Biochemist: The target is an ACT domain-containing protein from a Lentisphaerota bacterium, and the binder is an 84-residue minibinder.

Target sequence: MDDTDKTFLITAMLPDRVGILRDITGVIFLQGGNLTDLRQTIIGGVFSLSCVAEFKGAPDPAKLRAAIAADLPEKDAQVCIMPCAAATFDAPSAVGERYVAAVSGPDRPGRVHAIAEIFAAHGVNVEDWRHDLSDRDHALTIGIVTVPDACDVRRLQRELSGKLEPFGMAVSLRHENIFRATNEVGPIDALMKAVPRE

Starting binder: SIAERFGISERTYREPRFILSFYFERYPGFLENQQKLLDSLDDEGIREFVDESTLEPYLSGFSAEKQKAILKALFEEYIKRKAQ

Co-folded model of the target and the binder:
């Protein structure tokens, strides 16, 4: 199927330094790839990259991975390639309404797992989850979760609060629309209506 | 610093800073819209804004004037950091 581009998700992790992006994107370009999306972050001095590249004439993923790894001076760099189909790429990741989850309290072992267990039990999908541990007595966590329409958010809130109390932690769930309404200027009629809470 | 300007501990504004930075990065245009919103609100509007937000636990104990001033200082701090 020569008229359909092949798309791959390419990830890399290595110690941070100047020129990593140049090195990785250079190899992708020489292999005939066109970058369509790119995200990078640095955590604990480790550079992490996730990018999407389109190729004409689908390359062998194992050979593409090897070419990227071989061209990096860091021979311990971690490189992964995954096919990325257009339907999978465009499909919504979860069904439901988005909430902002904010959690605060002491950094204790098991706290993230306890939260994740309750979210999983209610079918809640977790995305965009961040921590600030600069003060471990008052650790901060914030993230976006997608809550299924069938899930009772008030019950979810009570279960989270009950589970986290022995950890000395507080949790809040607030519908994303509180901030979207103030961030997106829409018709006056939309602004005059009450935001549904149920 | 915000601590010096408002006579408050770093812990008091650390959490609003973290939450706001998350929103600014997550939602394009959020910072600009929040700046416009804050400029348009009276004291009662500011208190209601804080009370209904994820910032409530961290800012609700201050006067509306101080809440507005702290929020604007956090917006300015973020803008300076991104201009580098």
């Amino acid at each position: 199927m020569d008229d359909t581009d092949k798309t791959f998700l390419i990830t890399a992790m290595l110690p941070d330094r100047v020129g990593i992006l140049r090195d990785i994107t250079g190899v992708i370009f020489l292999q005939g790839g066109n970058l369509t999306d790119l995200r990078q972050t640095i955590i604990g001095g480790v550079f992490s990259l996730s990018c999407v590249a389109e190729f004409k004439g689908a390359p062998d993923p194992a050979k593409l991975r090897a070419a990227i790894a071989a061209d990096l001076p860091e021979k311990d760099a971690q490189v992964c390639i995954m096919p990325c189909a257009a339907a999978t790429f465009d499909a919504p990741s979860a069904v439901g309404e988005r909430y902002v989850a904010a959690v605060s309290g002491p950094d204790r072992p098991g706290r993230v797992h306890a939260i994740a267990e309750i979210f999983a039990a209610h079918g809640v999908n977790v995305e965009d989850w961040r921590h600030d541990l600069s003060d471990r007595d008052h650790a901060l966590t914030i993230g976006i979760v997608t809550v299924p329409d069938a899930c009772d958010v008030r019950r979810l809130q009570r279960e989270l609060s009950g589970k986290l109390e022995p950890f000395g932690m507080a949790v809040s769930l607030r519908h994303e629309n509180i901030f979207r309404a103030t961030n997106e200027v829409g018709p006056i009629d939309a602004l005059m209506k009450a935001v549904p809470r149920e | 610093s915000i601590a010096e300007r408002f006579g408050i501990s770093e812990r008091t504004y650390r959490e609003p800073r973290f939450i706001l930075s998350f929103y600014f990065e997550r939602y394009p245009g959020f910072l600009e819209n929040q700046q416009k919103l804050l400029d348009s609100l009276d004291d009662e509007g500011i208190r209601e804004f804080v009370d209904e937000s994820t910032l409530e636990p961290y800012l609700s104990g201050f006067s509306a004037e101080k809440q507005k001033a702290i929020l604007k200082a956090l917006f300015e701090e973020y803008i300076k950091r991104k201009a580098q």

Where do they meet?

Structural biologist: On the target's strands and the neighboring loops and helices, where hydrophobic V100, L140, I142 and F179 lie among charged D128, R130, D132 and R174. Every residue we discuss from 98 upward is the target's; lower numbers are the binder's. All structures and binding outcomes here are computed, not measured.

Biochemist: The starting binder is the current lead. What happens to binding with F18->L?

Structural biologist: Predicted binding stays put, so F18 remains. From helix 2, its ring covers target R130, H131, D132, L140, T141 and I142, whereas leucine reaches only D132 and L140. The binder shifts and its E15 gains a hydrogen bond to target S104, which may compensate.

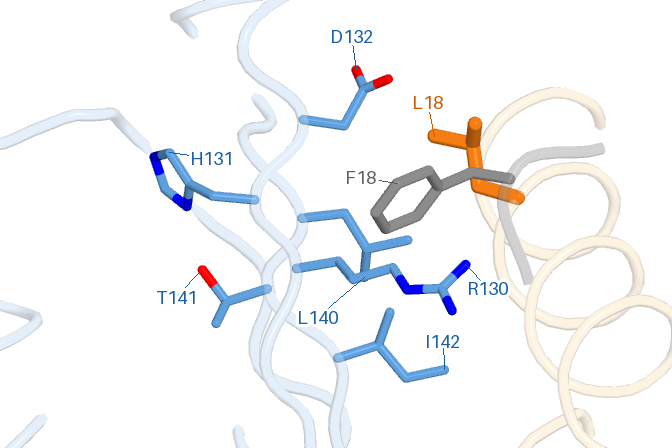
F18->L beside target R130, H131, D132 and L140 to I142, with the old side chain gray, the new one orange and target residues blue. Dashes in these pictures mark polar contacts in a single prediction; the text counts only contacts that most of the models share.

Biochemist: Does Y23->H/S40->K/T54->H leave binding better or worse?

Structural biologist: Neither; predicted binding is about equal, and the lead stands. H23 keeps tyrosine's contacts with target V100 and F179, and position 40 has no stable partner either way. In a binder loop, H54 adds packing and hydrogen bonds to target S172 and the V100 backbone, but binder R11 loses its bond to H138.

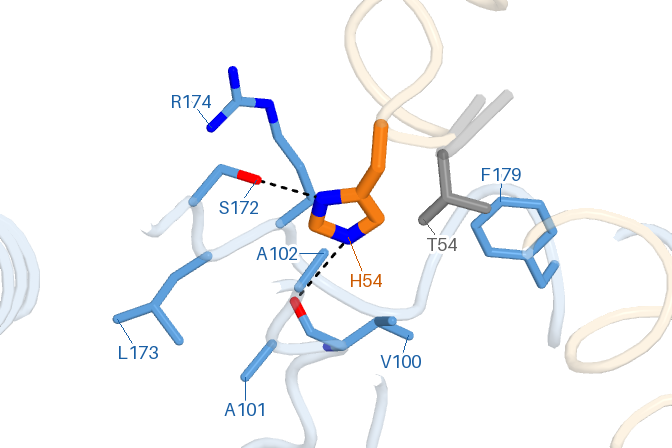
T54->H among target V100, A102, S172 and R174.

Biochemist: Is R26->I harmful or helpful?

Structural biologist: Roughly neutral in the prediction, and not kept. Arginine on helix 2 forms salt bridges with target E127 and D128, while isoleucine only grazes D128 and R130. Relieving repulsion from target R98 may offset the lost bridges.

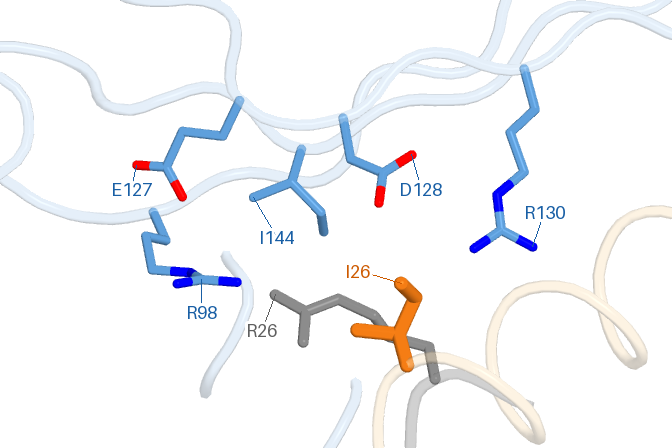
R26->I near target R98, E127, D128 and R130.

Biochemist: Rank F22->Y against the current lead.

Structural biologist: Their predicted binding is equivalent, so F22 stays. Either ring on helix 2 lies against target D128, R130, I142 and I144. Tyrosine adds a hydrogen bond to D128 and loses contact with G143; the bond may merely repay the cost of displacing water.

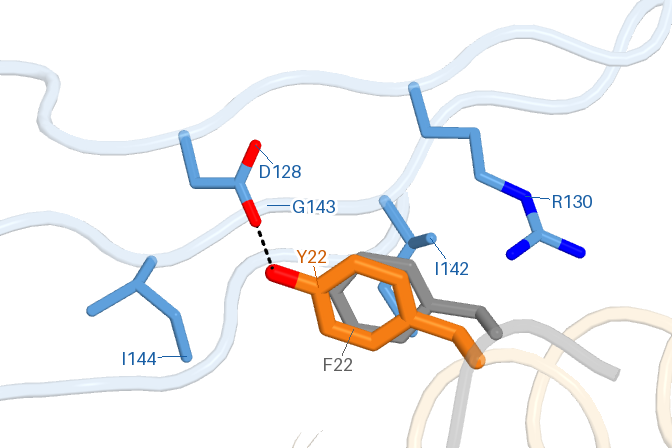
F22->Y against target D128, R130, I142 and I144.

Biochemist: How do you rate F18->N/F22->R/F30->L?

Structural biologist: Harmful to predicted binding, so it is dropped. F18 and F22 cover the target's strands, and F30 on helix 3 touches target F179. The variant cannot be placed reliably. Replacing rings with polar groups plausibly costs packing, though no single change can be blamed.

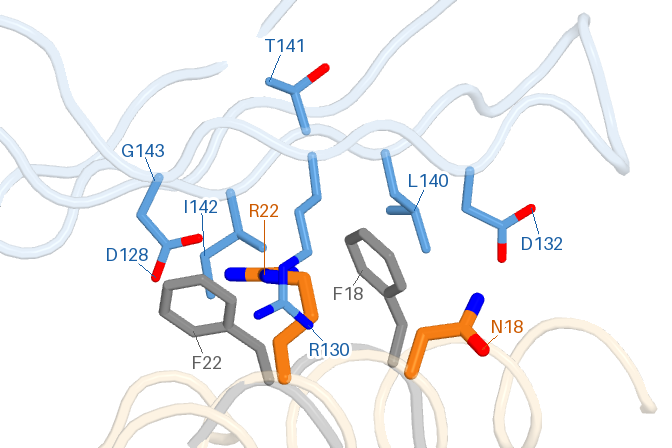
F18->N/F22->R laid onto the earlier design's pose, near target D128, R130, D132, L140 and I142.

Biochemist: Does R11->T/Y27->N/E52->Q improve complementarity?

Structural biologist: No, predicted binding worsens, and the lead holds. There, R11 hydrogen-bonds to target H138 and Y27 to E176, while E52 skims R174 and I178. Shorter residues at 11 and 27 might not reach, but the variant's placement is uncertain.

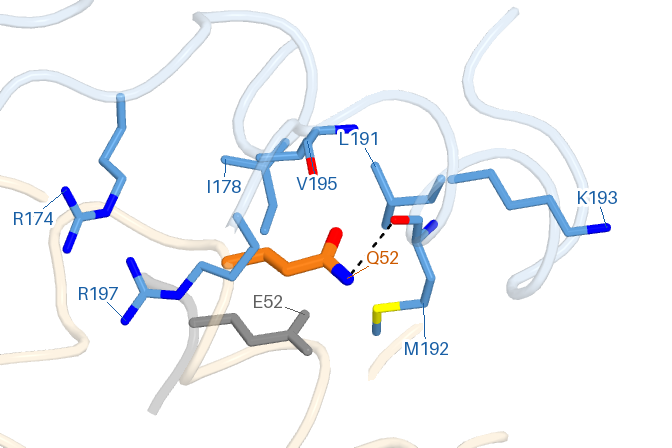
E52->Q with target residues including R174 and I178.

Biochemist: What does Q34->M do to binding?

Structural biologist: Predicted binding increases greatly, making this the current lead. Neither residue at this helix 3 position holds a stable target contact, so direct contacts don't explain it. The binder shifts, and its Y27 gains packing against target F179, R180 and N183, suggesting an indirect effect.

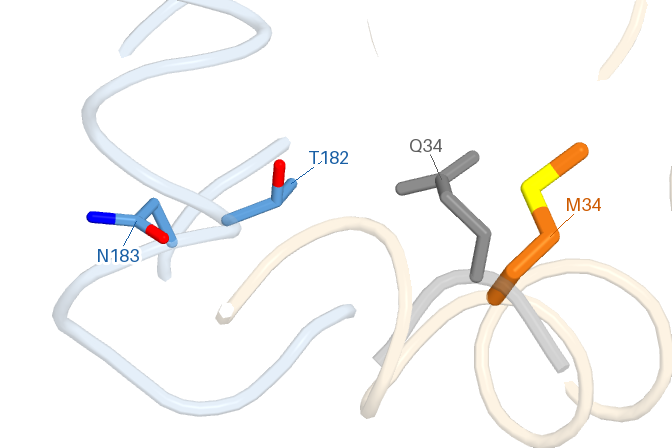
Q34->M with target T182 and N183.

Biochemist: Is binding better or worse with R14->N/Y27->R?

Structural biologist: Far worse, by prediction, so both changes are discarded. R14 on helix 2 forms a salt bridge with target D132 and hydrogen-bonds to S134 and the D132 and H138 backbones. Y27, in a loop, bonds to E176 alongside its new packing. No dependable pose emerges, and either loss could be responsible.

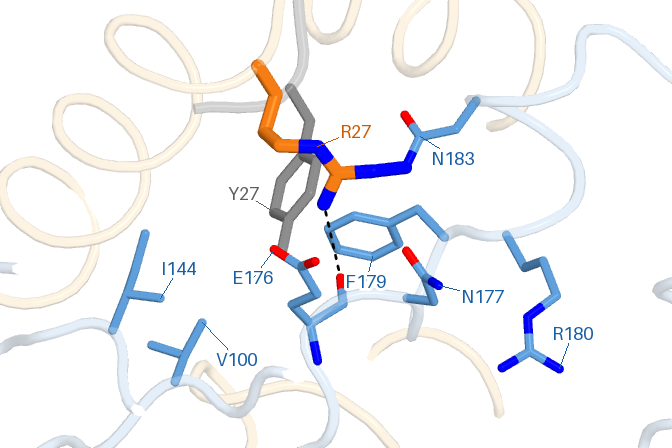
Y27->R near target E176, F179, R180 and N183.

Biochemist: Does E15->A/Y23->L help or harm the complex?

Structural biologist: It is predicted to help, and both changes join M34 in the current lead. On helix 2, position 15 still touches target L140, and 23 still touches V100 and F179. Smaller nonpolar groups may suit these hydrophobic partners, but some contacts elsewhere disappear and the gain has no clear source.

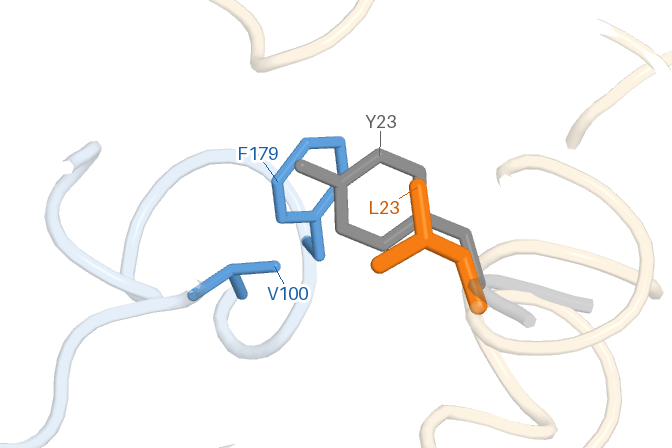
Y23->L beside target V100 and F179.

Biochemist: Which binds more strongly, D51->E or the current lead?

Structural biologist: They look equivalent as modelled, so D51 stays. Either acid on helix 4 only brushes target R174, and the extra length adds no contact.

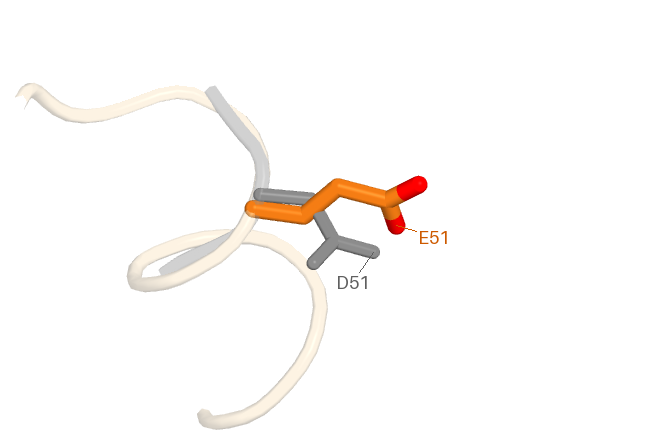
D51->E, with no target residue close enough to draw.

Biochemist: Rate S21->N/I46->L/T54->F.

Structural biologist: Beneficial, the prediction says, and all three enter the current lead. Threonine at 54 touches target V100, A102 and R174; phenylalanine also reaches I142, S172 and F179. Binder D51 gains a backbone hydrogen bond to R174, while R14 loses some bonds. Positions 21 and 46 have no lasting target contact before or after, so fuller packing by F54 is a plausible cause, though the trial doesn't isolate it.

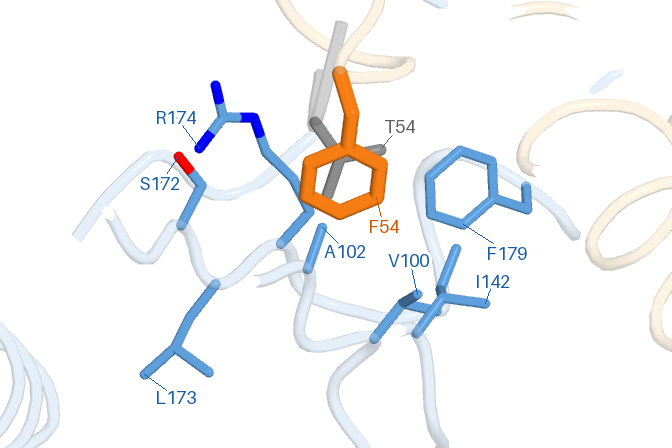
T54->F among target V100, A102, I142, S172, R174 and F179.

Biochemist: Does F30->L/M34->F improve the fit?

Structural biologist: No, computed binding is about unchanged, and neither is kept. Leucine makes only glancing contact with target F179, where F30 rests. F34, like methionine, finds no steady partner on the target.

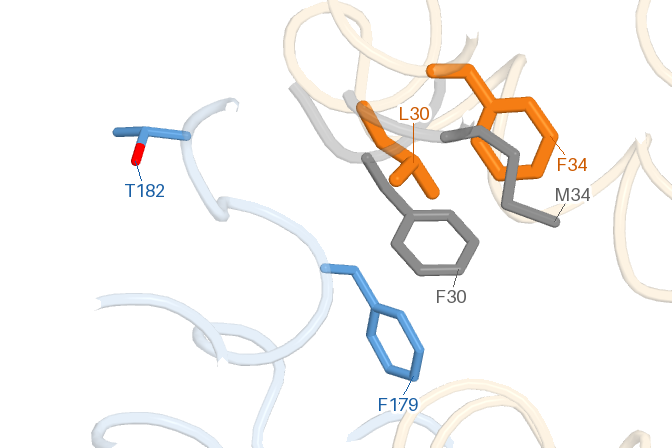
F30->L/M34->F with target F179 and T182.

Biochemist: What happens with R26->E?

Structural biologist: Expected binding holds level, so R26 remains. Arginine pairs with target D128 but sits near positive R98; glutamate pairs with R130 but sits near negative D128. Both touch I144, and each appears to combine an attraction with a repulsion.

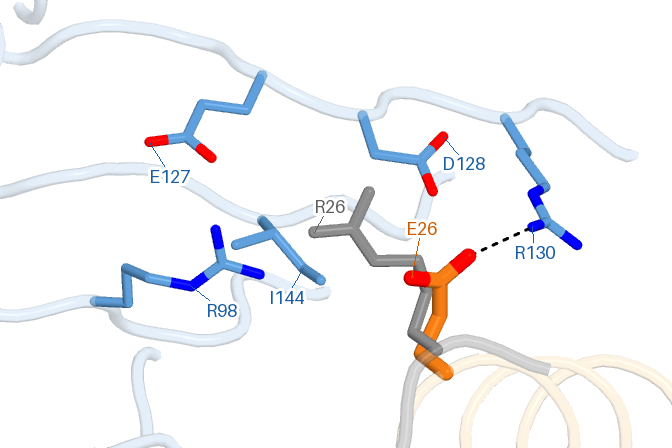
R26->E near target R98, D128, R130 and I144.

Biochemist: Tell me whether R14->I/F18->D/N33->D binds better or worse.

Structural biologist: It is predicted to bind far worse and is set aside. The changes remove R14's salt bridge to target D132, F18's broad packing and the N33 amide that bonds to T182. D18 might also repel D132, though without a trustworthy pose that is conjecture.

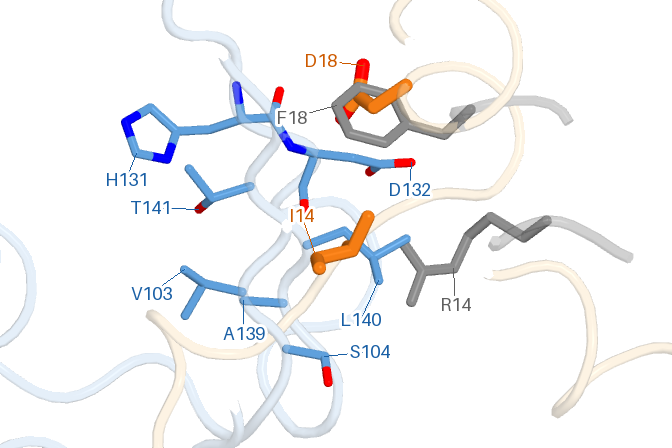
R14->I/F18->D laid onto the earlier design's pose, near target H131, D132, L140 and T141.

Biochemist: Is E25->D/E52->S helpful or harmful?

Structural biologist: Neither, as modelled, and the lead is unchanged. D25 preserves the salt bridge from helix 2 to target R130, and S52 on helix 4 still touches I178. Shorter side chains seem sufficient here.

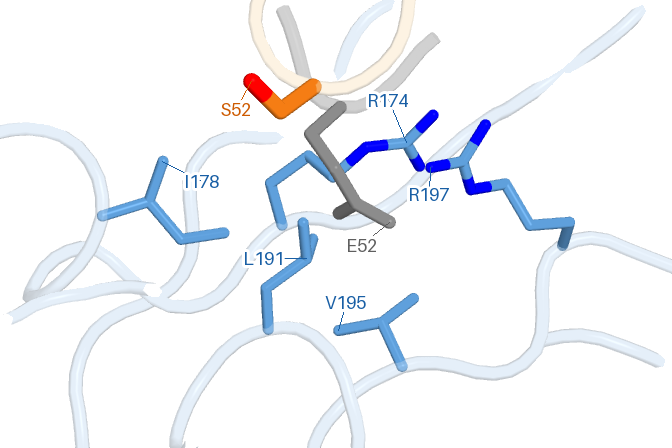
E52->S with target residues including R174 and I178.

Biochemist: How does R26->F/F30->L/S40->K rank against the current lead?

Structural biologist: About equal in predicted strength, so it isn't adopted. F26 trades the salt bridge for packing against target D128 and R130, keeping I144, and L30 still meets F179. The binder shifts, and position 40, previously unpartnered, forms a salt bridge with target E198, with no net benefit.

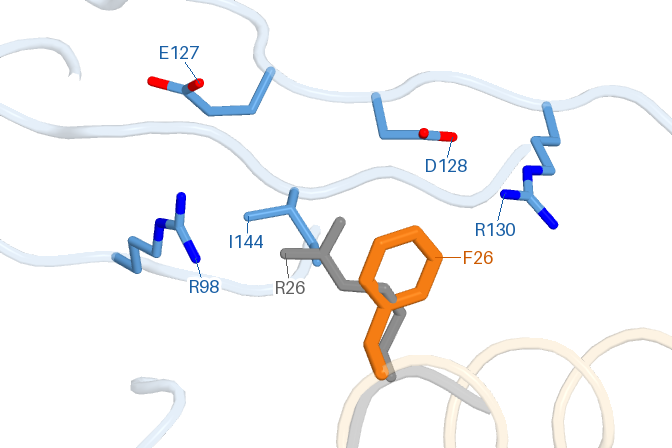
R26->F beside target D128, R130 and I144.

Biochemist: What is your rating of F22->L/E32->K/Y58->M?

Structural biologist: Harmful, according to the prediction, so the lead stays. L22 retains target R130 and I142 but loses D128, G143 and I144, and binder F54 loses I142. Position 32 has no stable contact either way, and M58 gives up tyrosine's faint contact with S104 and L140. Reduced packing at 22 is a likely contributor, but it isn't tested alone.

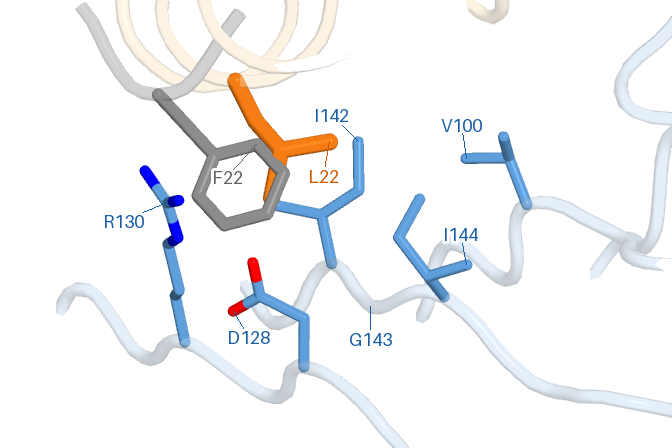
F22->L near target D128, R130, I142, G143 and I144.

Biochemist: Does F22->L/L23->N/Y27->A make the interface more complementary?

Structural biologist: No, predicted binding worsens sharply, and the variant is rejected. It shrinks F22, puts a polar amide where L23 meets target V100 and F179, and removes Y27's ring and its bond to E176. Its pose is unresolved, so combined loss of packing is only an inference.

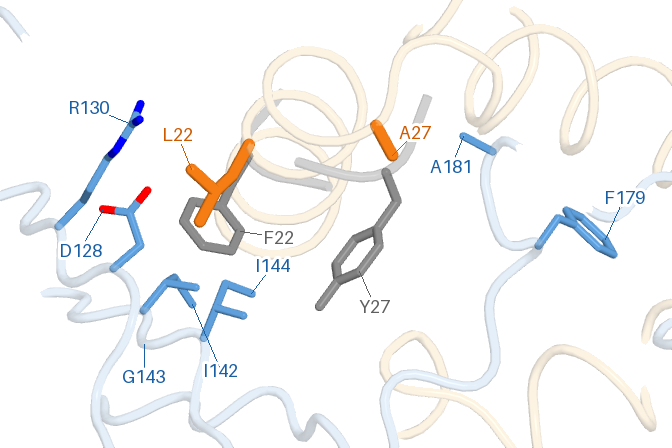
F22->L/Y27->A with target D128, R130, I142, I144 and F179.

Biochemist: Which design is best overall?

Structural biologist: The one carrying E15->A/S21->N/Y23->L/Q34->M/I46->L/T54->F. Its interface is confidently modelled, and it is predicted to bind far better than the start.

Final binder: SIAERFGISERTYRAPRFILNFLFERYPGFLENMQKLLDSLDDEGLREFVDESFLEPYLSGFSAEKQKAILKALFEEYIKRKAQ

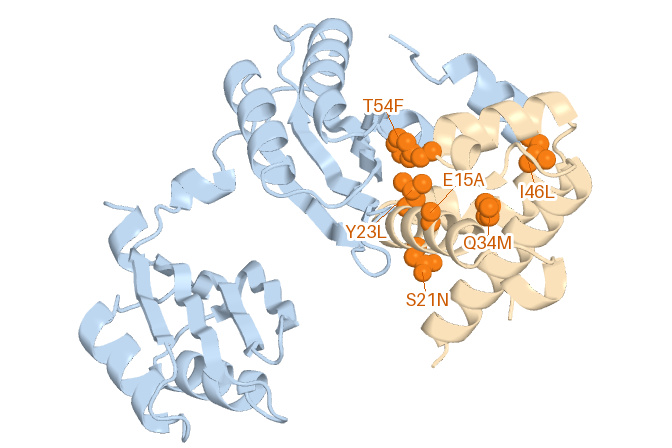
The final complex, with the target pale blue, the binder pale orange and side chains that differ from the start as orange spheres.

Biochemist: So what does this target want from a binder?

Structural biologist: The predictions favor broad hydrophobic cover of its strands, with aromatic rings at binder positions 18, 22 and 54, although leucine is tolerated at 18. They favor alanine at 15 together with leucine at 23, against target L140, V100 and F179. Around that core, R14 pairs with target D132, and Y27 bonds to E176 while lying against F179 and R180. Methionine at 34 helps, apparently indirectly, and phenylalanine there, alongside L30, does about as well.

Positions 25, 26, 30, 51 and 52 accept some variation, and added hydrogen bonds or salt bridges don't reliably pay. What the predictions disfavor are combinations that make 18, 22 or 23 strongly polar and nonaromatic, shrink the ring at 22, or remove R14 or Y27.